Editing a nanobody against a Chitinimonas SH3 domain-containing protein

The target was an SH3 domain-containing protein from Chitinimonas, possibly just one domain of it. The site consisted mostly of strand residues, with hydrophobic and acidic side chains close together.

Target sequence: MRLALFSKGIAAGLLGLAAISATALEFRSVAEHGAVFYDTPSAQAKRLFVASKGLPVEVLVDNKDWLRVRDQSGALAWVEKKTLSAKRTVVVAQSKAEVRSAADIKASLLFTAEKAVLFDLLETGKTGWVKVRHRDGAMGYIRIEEVWGI

Starting nanobody (VHH): QVQLVESGGGLVQAGDSLRLSCAASGRTFSDYAMGWFRQALGKEREFVAVISRSGGLTYYTDSVKGRFTISRDNAKNTVYLQMNSLKPEDTAVYYCARDKRTTGIPGVGPSDYDYWGQGTQVTVSS

Predicted complex (target, then binder):
Amino acid sequence: MRLALFSKGIAAGLLGLAAISATALEFRSVAEHGAVFYDTPSAQAKRLFVASKGLPVEVLVDNKDWLRVRDQSGALAWVEKKTLSAKRTVVVAQSKAEVRSAADIKASLLFTAEKAVLFDLLETGKTGWVKVRHRDGAMGYIRIEEVWGI
Amino acid sequence: QVQLVESGGGLVQAGDSLRLSCAASGRTFSDYAMGWFRQALGKEREFVAVISRSGGLTYYTDSVKGRFTISRDNAKNTVYLQMNSLKPEDTAVYYCARDKRTTGIPGVGPSDYDYWGQGTQVTVSS
């Protein structure tokens, strides 16, 4: 709290940079199928799981060639930075997600996506909705509470 | 050419379950969404359910939601319709069909489909 000397009045450029980085969660996605996640930052470490292309993760620690990340369950792992992409994705976190033609609960239901289905994140909604695209080309709007990776 | 062959129809009592299968020929099955339609005597063919090419996206007509489940096995070139809690209103010939398109939202109208099976009769008695 006393570090509020990063206050808005000190330096516009510095405050702008600090405010942007302080308020944003860092998400990345698995760049290609077969990314391996480890219990320590070593290729000789215990392999915890293997991830599909597009799986979103939250970056917690940047250790040069390795990232410590969190998945949607809150599980922690180490992954090689080179196996992740800055491309934003979301994953269906509920038993299903309803994808609609507009960011409105009254909009037409286009289709239902099952738990663990991945989408490219196209737009973040200010009103509790996100615009997404499936790898099959289908696009639409999902309620933010039905997905993880934002 | 693609051939679609449905099986698993029959005569059952209200409340029973049936599982329909549709076997597809050819090497391109996994490129297409697959749908189930039905046609009751004297009525137009109506949409029942569709599943995306990967199996991750589904859509159902309102009258079957919660009772019917569409699924697919791309290794076996087969799409399924699990029909639970059957009602006399479900009596129809059931058709398997392939969406014309390889991308986009799966179709819900008969004109969106380019190949059709011969149909399998489902009869639900009260």
């Amino acid at each position: 709290m006393r570090l509020a000397l990063f206050s808005k009045g000190i330096a516009a450029g510095l405050l702008g940079l600090a405010a942007i980085s302080a308020t944003a969660l860092e998400f990345r996605s698995v760049a290609e199928h077969g990314a391996v996640f480890y219990d320590t930052p070593s290729a000789q470490a215990k392999r915890l799981f293997v991830a599909s292309k597009g799986l979103p993760v939250e970056v917690l620690v940047d250790n040069k060639d390795w990232l410590r990340v969190r998945d949607q369950s809150g599980a922690l792992a180490w992954v090689e930075k080179k196996t992740l992409s800055a491309k934003r994705t979301v994953v269906v976190a509920q038993s299903k997600a309803e994808v609609r033609s507009a960011a409105d609960i009254k909009a037409s239901l286009l289709f239902t996506a099952e738990k663990a289905v991945l989408f490219d994140l196209l737009e973040t909604g200010k009103t509790g909705w996100v615009k997404v695209r499936h790898r099959d080309g289908a696009m639409g709007y999902i309620r933010i509470e039905e997905v993880w990776g934002i | 050419q693609v051939q679609l062959v449905e099986s698993g129809g029959g005569l059952v009592q209200a409340g029973d379950s049936l599982r329909l299968s549709c076997a597809a020929s050819g090497r391109t099955f996994s490129d297409y969404a697959m749908g189930w339609f039905r046609q009751a005597l004297g009525k137009e063919r109506e949409f029942v359910a569709v599943i995306s090419r990967s199996g991750g996206l589904t859509y159902y007509t309102d009258s079957v939601k919660g009772r019917f489940t569409i699924s697919r096995d791309n290794a076996k070139n087969t799409v399924y319709l699990q029909m639970n809690s059957l009602k006399p209103e479900d009596t129809a010939v059931y058709y398997c069909a392939r969406d014309k398109r390889t991308t986009g939202i799966p179709g819900v109208g008969p004109s969106d489909y380019d190949y059709w099976g011969q149909g399998t009769q489902v009869t639900v008695s009260s």

Numbering runs sequentially along each chain and follows no antibody scheme. All structures and binding effects here were computed, and none has been tested experimentally.

In the starting model, the binder's CDR2 lay along target L109 to E114 and also reached H134 and D136. Its CDR3 met target L110, F111, D136 and A138. A script chose the edits and applied them to the best design so far, called the parent sequence below.

1. R101K + S111G was predicted to render the binder neither more nor less potent. Neither CDR3 position made steady contact with the target before or after. A hydrogen bond appeared between binder S52 and target D136, but the edits were not kept.

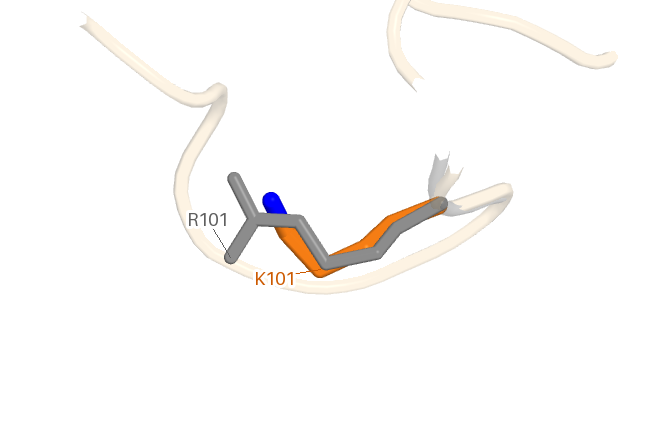
R101K, with no target residue near enough to draw; close-ups show old side chains in gray, new ones in orange and target residues in blue. Each close-up shows one of several predicted models, with close polar atoms joined by dashes; a bond that most other predictions lack is treated as absent in the text.

2. According to the structural model, T58N greatly increased binding. This CDR2 position kept its backbone hydrogen bond with target T112 and gained a hydrogen bond to E114. The asparagine amide probably reached a carboxylate that threonine's hydroxyl could not. This variant became the parent sequence.

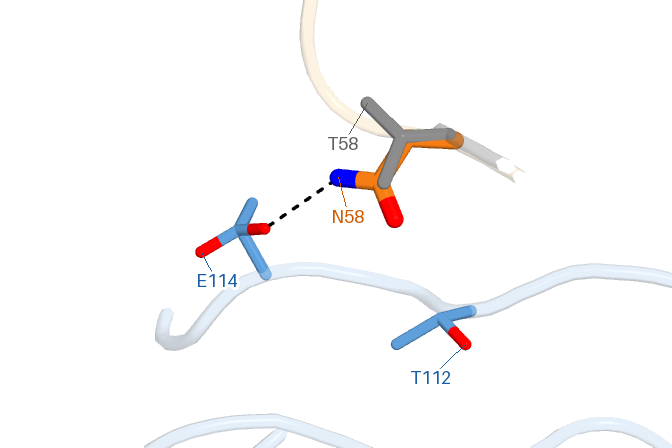
T58N beside target T112 and E114.

3. In the R101K + I105F variant, the binder's predicted hold was stronger. In CDR3, position 101 still had no steady contact. Binder I105 had touched target L110, F111 and A138, whereas F105 settled against F111 alone. Pairing aromatic rings may have helped, though this variant did not separate the edits. Both were carried forward.

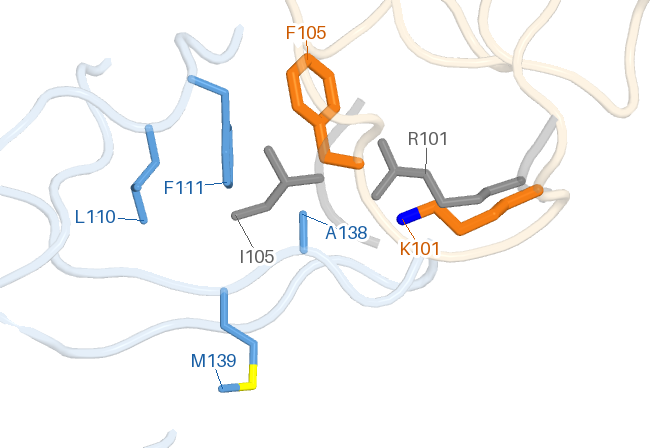
I105F and R101K, with target L110, F111, A138 and M139.

4. The binder with D99T was a far stronger predicted hit than the parent sequence. Neither aspartate nor threonine at this CDR3 position steadily touched the target, so the contacts do not explain the gain. An effect on loop shape or charge is possible. D99T was kept.

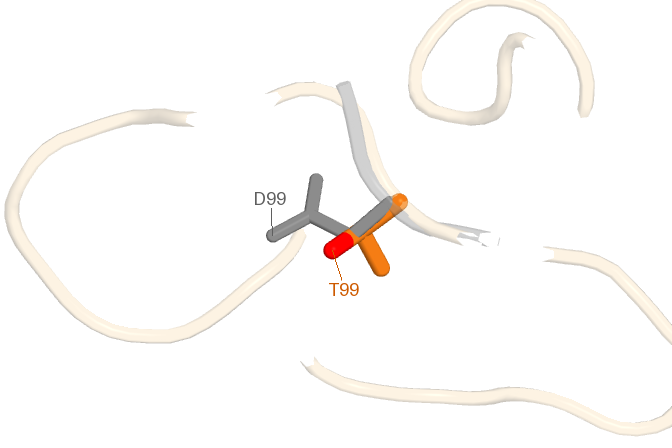
D99T, with no target residue close enough to show.

5. R53N rendered the binder less potent in the prediction. The CDR2 arginine had rested against target D136 and formed a salt bridge with it, while asparagine only grazed it. The shorter, neutral side chain presumably lacked the reach and charge for that job. R53 stayed.

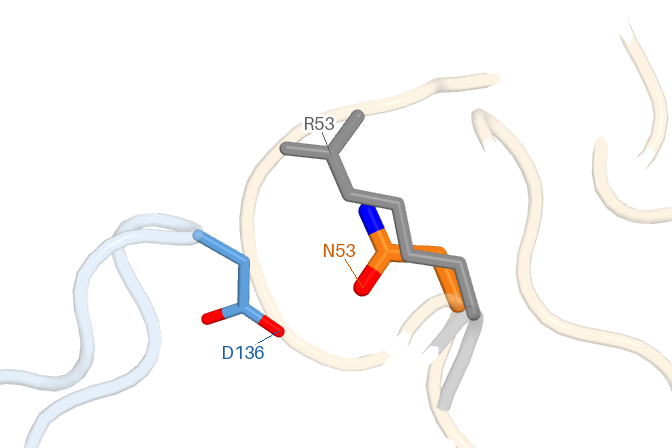
R53N beside target D136.

6. According to the model, L57P sharply decreased binding. The CDR2 leucine had nestled against target F111, A113 and H134, and the proline variant could not be placed reliably. Losing that hydrophobic contact was a likely cause, perhaps compounded by proline's rigid backbone. The edit was dropped.

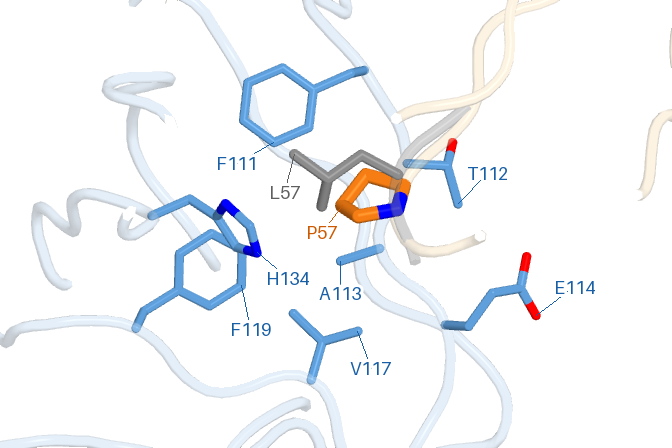
L57P laid onto the parent sequence's pose, with target residues including F111, A113 and H134.

7. In the G56R + Y59N variant, the computed hold was weaker. In CDR2, R56 kept the backbone bond with target E114 and added a salt bridge to it, contact with V117 and a hydrogen bond to the K115 backbone. Binder Y59 had by now covered target L109, L110 and F111, but N59 offered only a hydrogen bond to the L110 backbone. Binder N58 also lost its bond to target E114. The losses apparently outweighed the gains, and neither edit was kept.

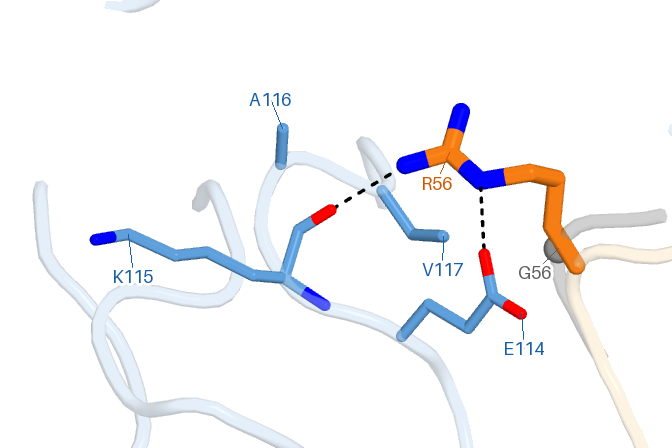
G56R with target E114, K115, A116 and V117.

8. The binder with N58Q was a weaker predicted hit than the parent sequence. Glutamine preserved the bonds to target T112 and E114 and even added contact with both, so the contacts give no clear reason. A longer, more flexible side chain may have cost more to hold in place. N58 stayed.

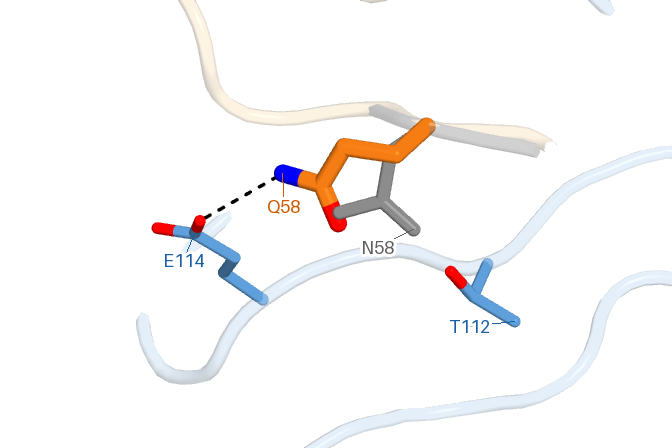
N58Q beside target T112 and E114.

9. S52R was predicted to render the binder far less potent. The small CDR2 serine had only brushed target D136, and with arginine the model found no dependable binding arrangement. Despite the nearby negative charge, there was probably too little room. The edit was discarded.

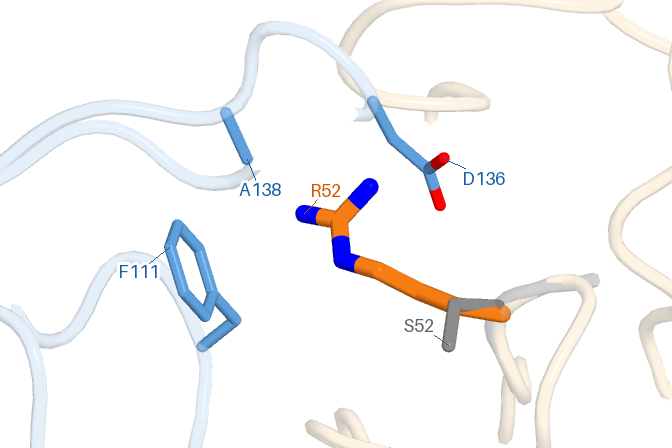
S52R laid onto the parent sequence's pose, with target F111, D136 and A138.

10. According to the model, G56L + G104L greatly decreased binding. Binder L56 kept the backbone bond with target E114 and touched V117. In CDR3, G104 had bonded backbone to backbone with target D136, but L104 made no lasting contact. New contacts from binder S52 to target D136 and from binder R53 to the target R135 backbone evidently did not compensate. Either edit could have been responsible, and both glycines stayed.

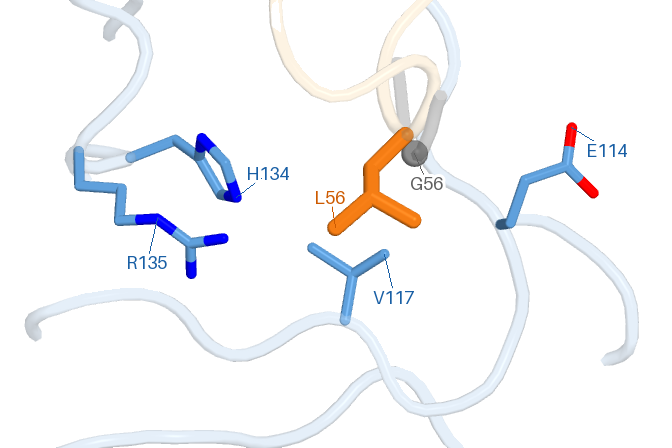
G56L with target E114, V117, H134 and R135.

11. In the Y59Q variant, the predicted hold was weaker. Glutamine exchanged tyrosine's packing against target L109, L110 and F111 for hydrogen bonds to the L109 and L110 backbone. This suggested that the patch preferred nonpolar cover to extra polar bonds. Y59 was retained.

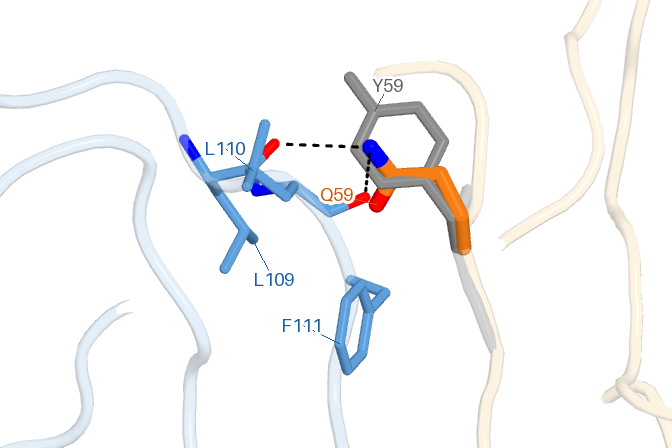
Y59Q beside target L109, L110 and F111.

12. The binder with L57M was predicted to be a hit comparable to the parent sequence. Methionine kept leucine's contacts with target F111, A113 and H134 and extended to F119 and A138. Another sizeable hydrophobic residue seemed to fit, but the added reach brought no clear benefit, so L57 stayed.

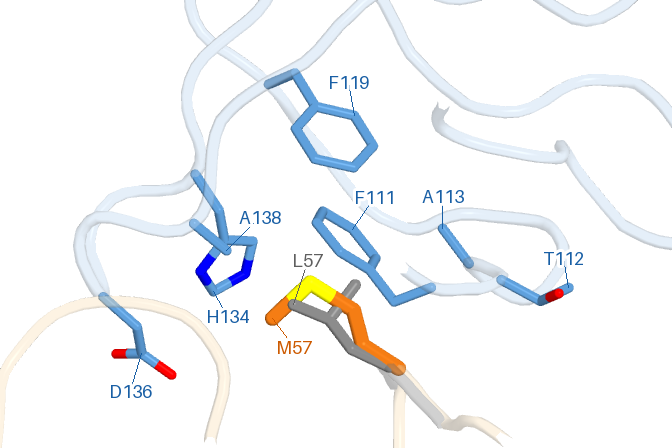
L57M among target residues including F111, A113, F119, H134 and A138.

13. L57S rendered the binder far less potent in the model, which could not settle on a trustworthy complex. Small, polar serine was probably unable to fill leucine's place against target F111, A113 and H134. Together with proline and methionine, this pointed to a need for nonpolar bulk. The edit was dropped.

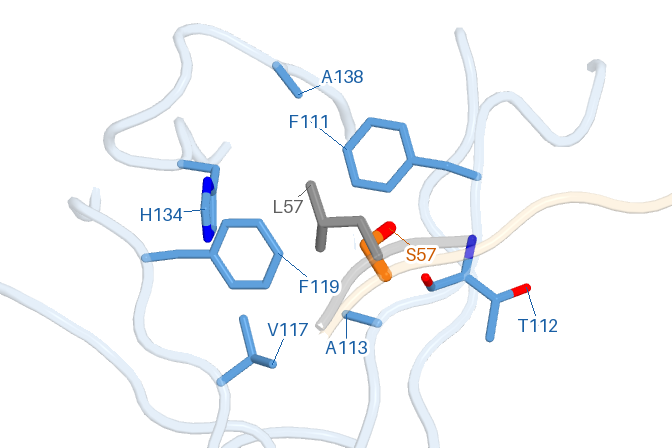
L57S laid onto the parent sequence's pose, with target residues including F111, A113 and H134.

14. According to the structural model, G56L alone greatly decreased binding. The backbone bond with target E114 survived and contact with V117 was added, so no lost contact accounted for the result. This position may need a backbone shape that glycine adopts most easily. G56L was thus enough for a large predicted loss without G104L, and was not kept.

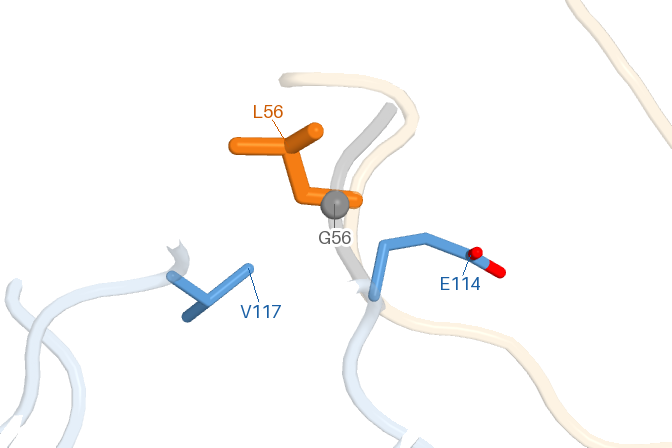
G56L beside target E114 and V117.

15. In the F105V variant, the computed hold was much weaker. Valine still met target F111 and also touched A138. Its small branched side chain was probably a poor substitute for a broad aromatic ring against F111, even with an extra neighbor. F105 stayed.

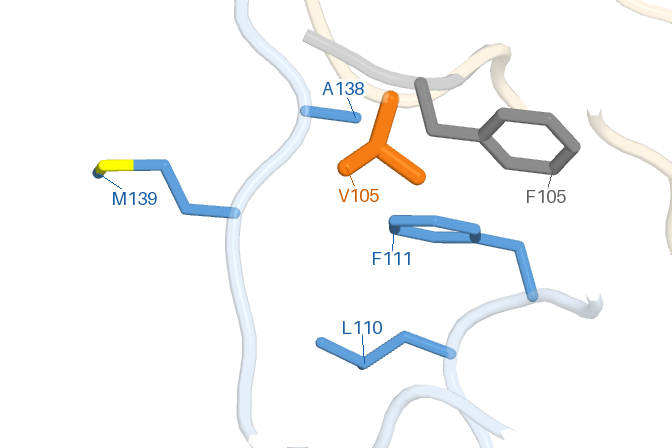
F105V with target L110, F111, A138 and M139.

16. The binder with Y59L came out as a predicted hit on a par with the parent sequence. Leucine lay against target L109 and L110 but lost F111. Nonpolar contact with those leucines appeared sufficient without an aromatic ring. The parent sequence was left unchanged.

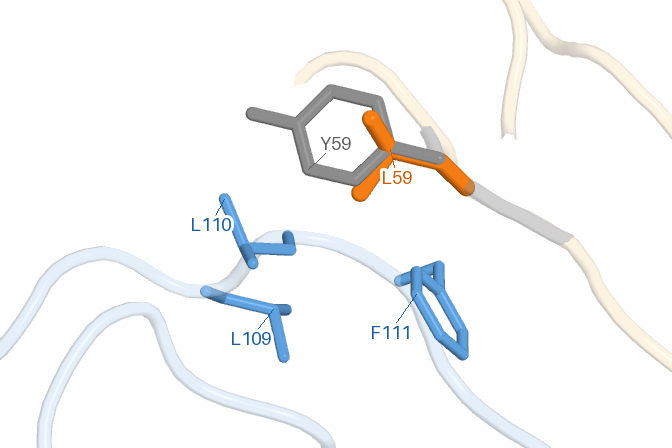
Y59L beside target L109, L110 and F111.

17. G56K + Y59V was predicted to render the binder far less potent. Binder K56 kept the backbone bond with target E114 and touched V117, while V59 lost target L109 and only skimmed L110 and F111. Binder N58 again lost its bond to target E114. Replacing glycine and shortening residue 59 may both have contributed, and neither edit was kept.

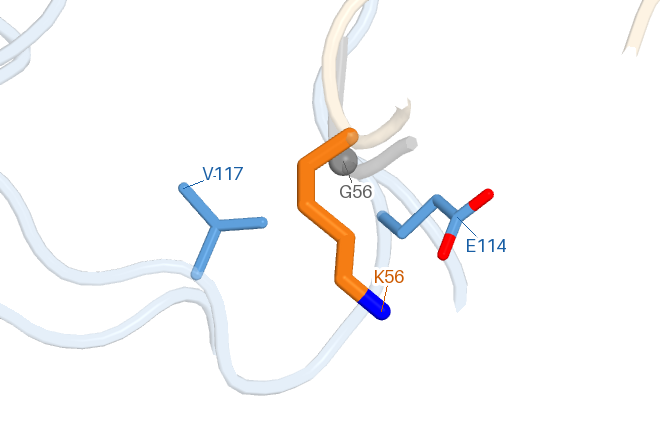
G56K beside target E114 and V117.

18. According to the model, G56A decreased binding. Alanine retained the backbone bond with target E114 and added contact with V117 and H134. That even a methyl group was unfavorable supported the idea that glycine's backbone freedom mattered here. G56 stayed.

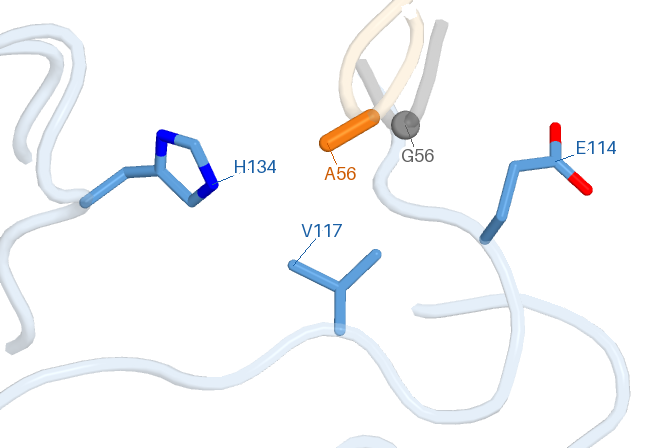
G56A with target E114, V117 and H134.

The best design overall carried T58N + D99T + R101K + I105F. It had a confidently modelled interface and was predicted to bind far better than the starting nanobody.

Final sequence: QVQLVESGGGLVQAGDSLRLSCAASGRTFSDYAMGWFRQALGKEREFVAVISRSGGLNYYTDSVKGRFTISRDNAKNTVYLQMNSLKPEDTAVYYCARTKKTTGFPGVGPSDYDYWGQGTQVTVSS

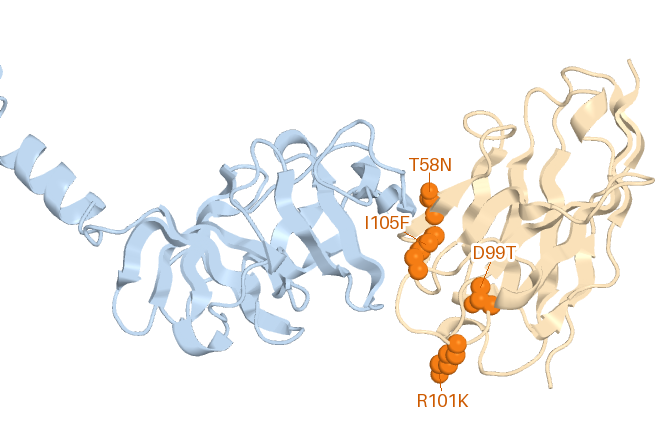
The final complex, with the target in pale blue, the binder in pale orange and side chains that differ from the start as orange spheres.

Against this target, the predictions favored backbone hydrogen bonds from binder G56, N58 and G104 to target E114, T112 and D136, respectively. For the target's acidic side chains, they favored arginine at binder position 53 facing D136 and asparagine at 58 facing E114. The hydrophobic surface around target L109 to A113 was best served by leucine or methionine at binder position 57, tyrosine or leucine at 59, and phenylalanine at 105. Threonine was preferred to aspartate at 99, despite making no steady contact.

The models argued against replacing binder G56, and against arginine at 52, asparagine at 53, proline or serine at 57, glutamine at 58 or 59, and valine at 105. Extra contacts alone were a poor guide to predicted binding, which seemed to depend more on side-chain size, chemistry and backbone fit.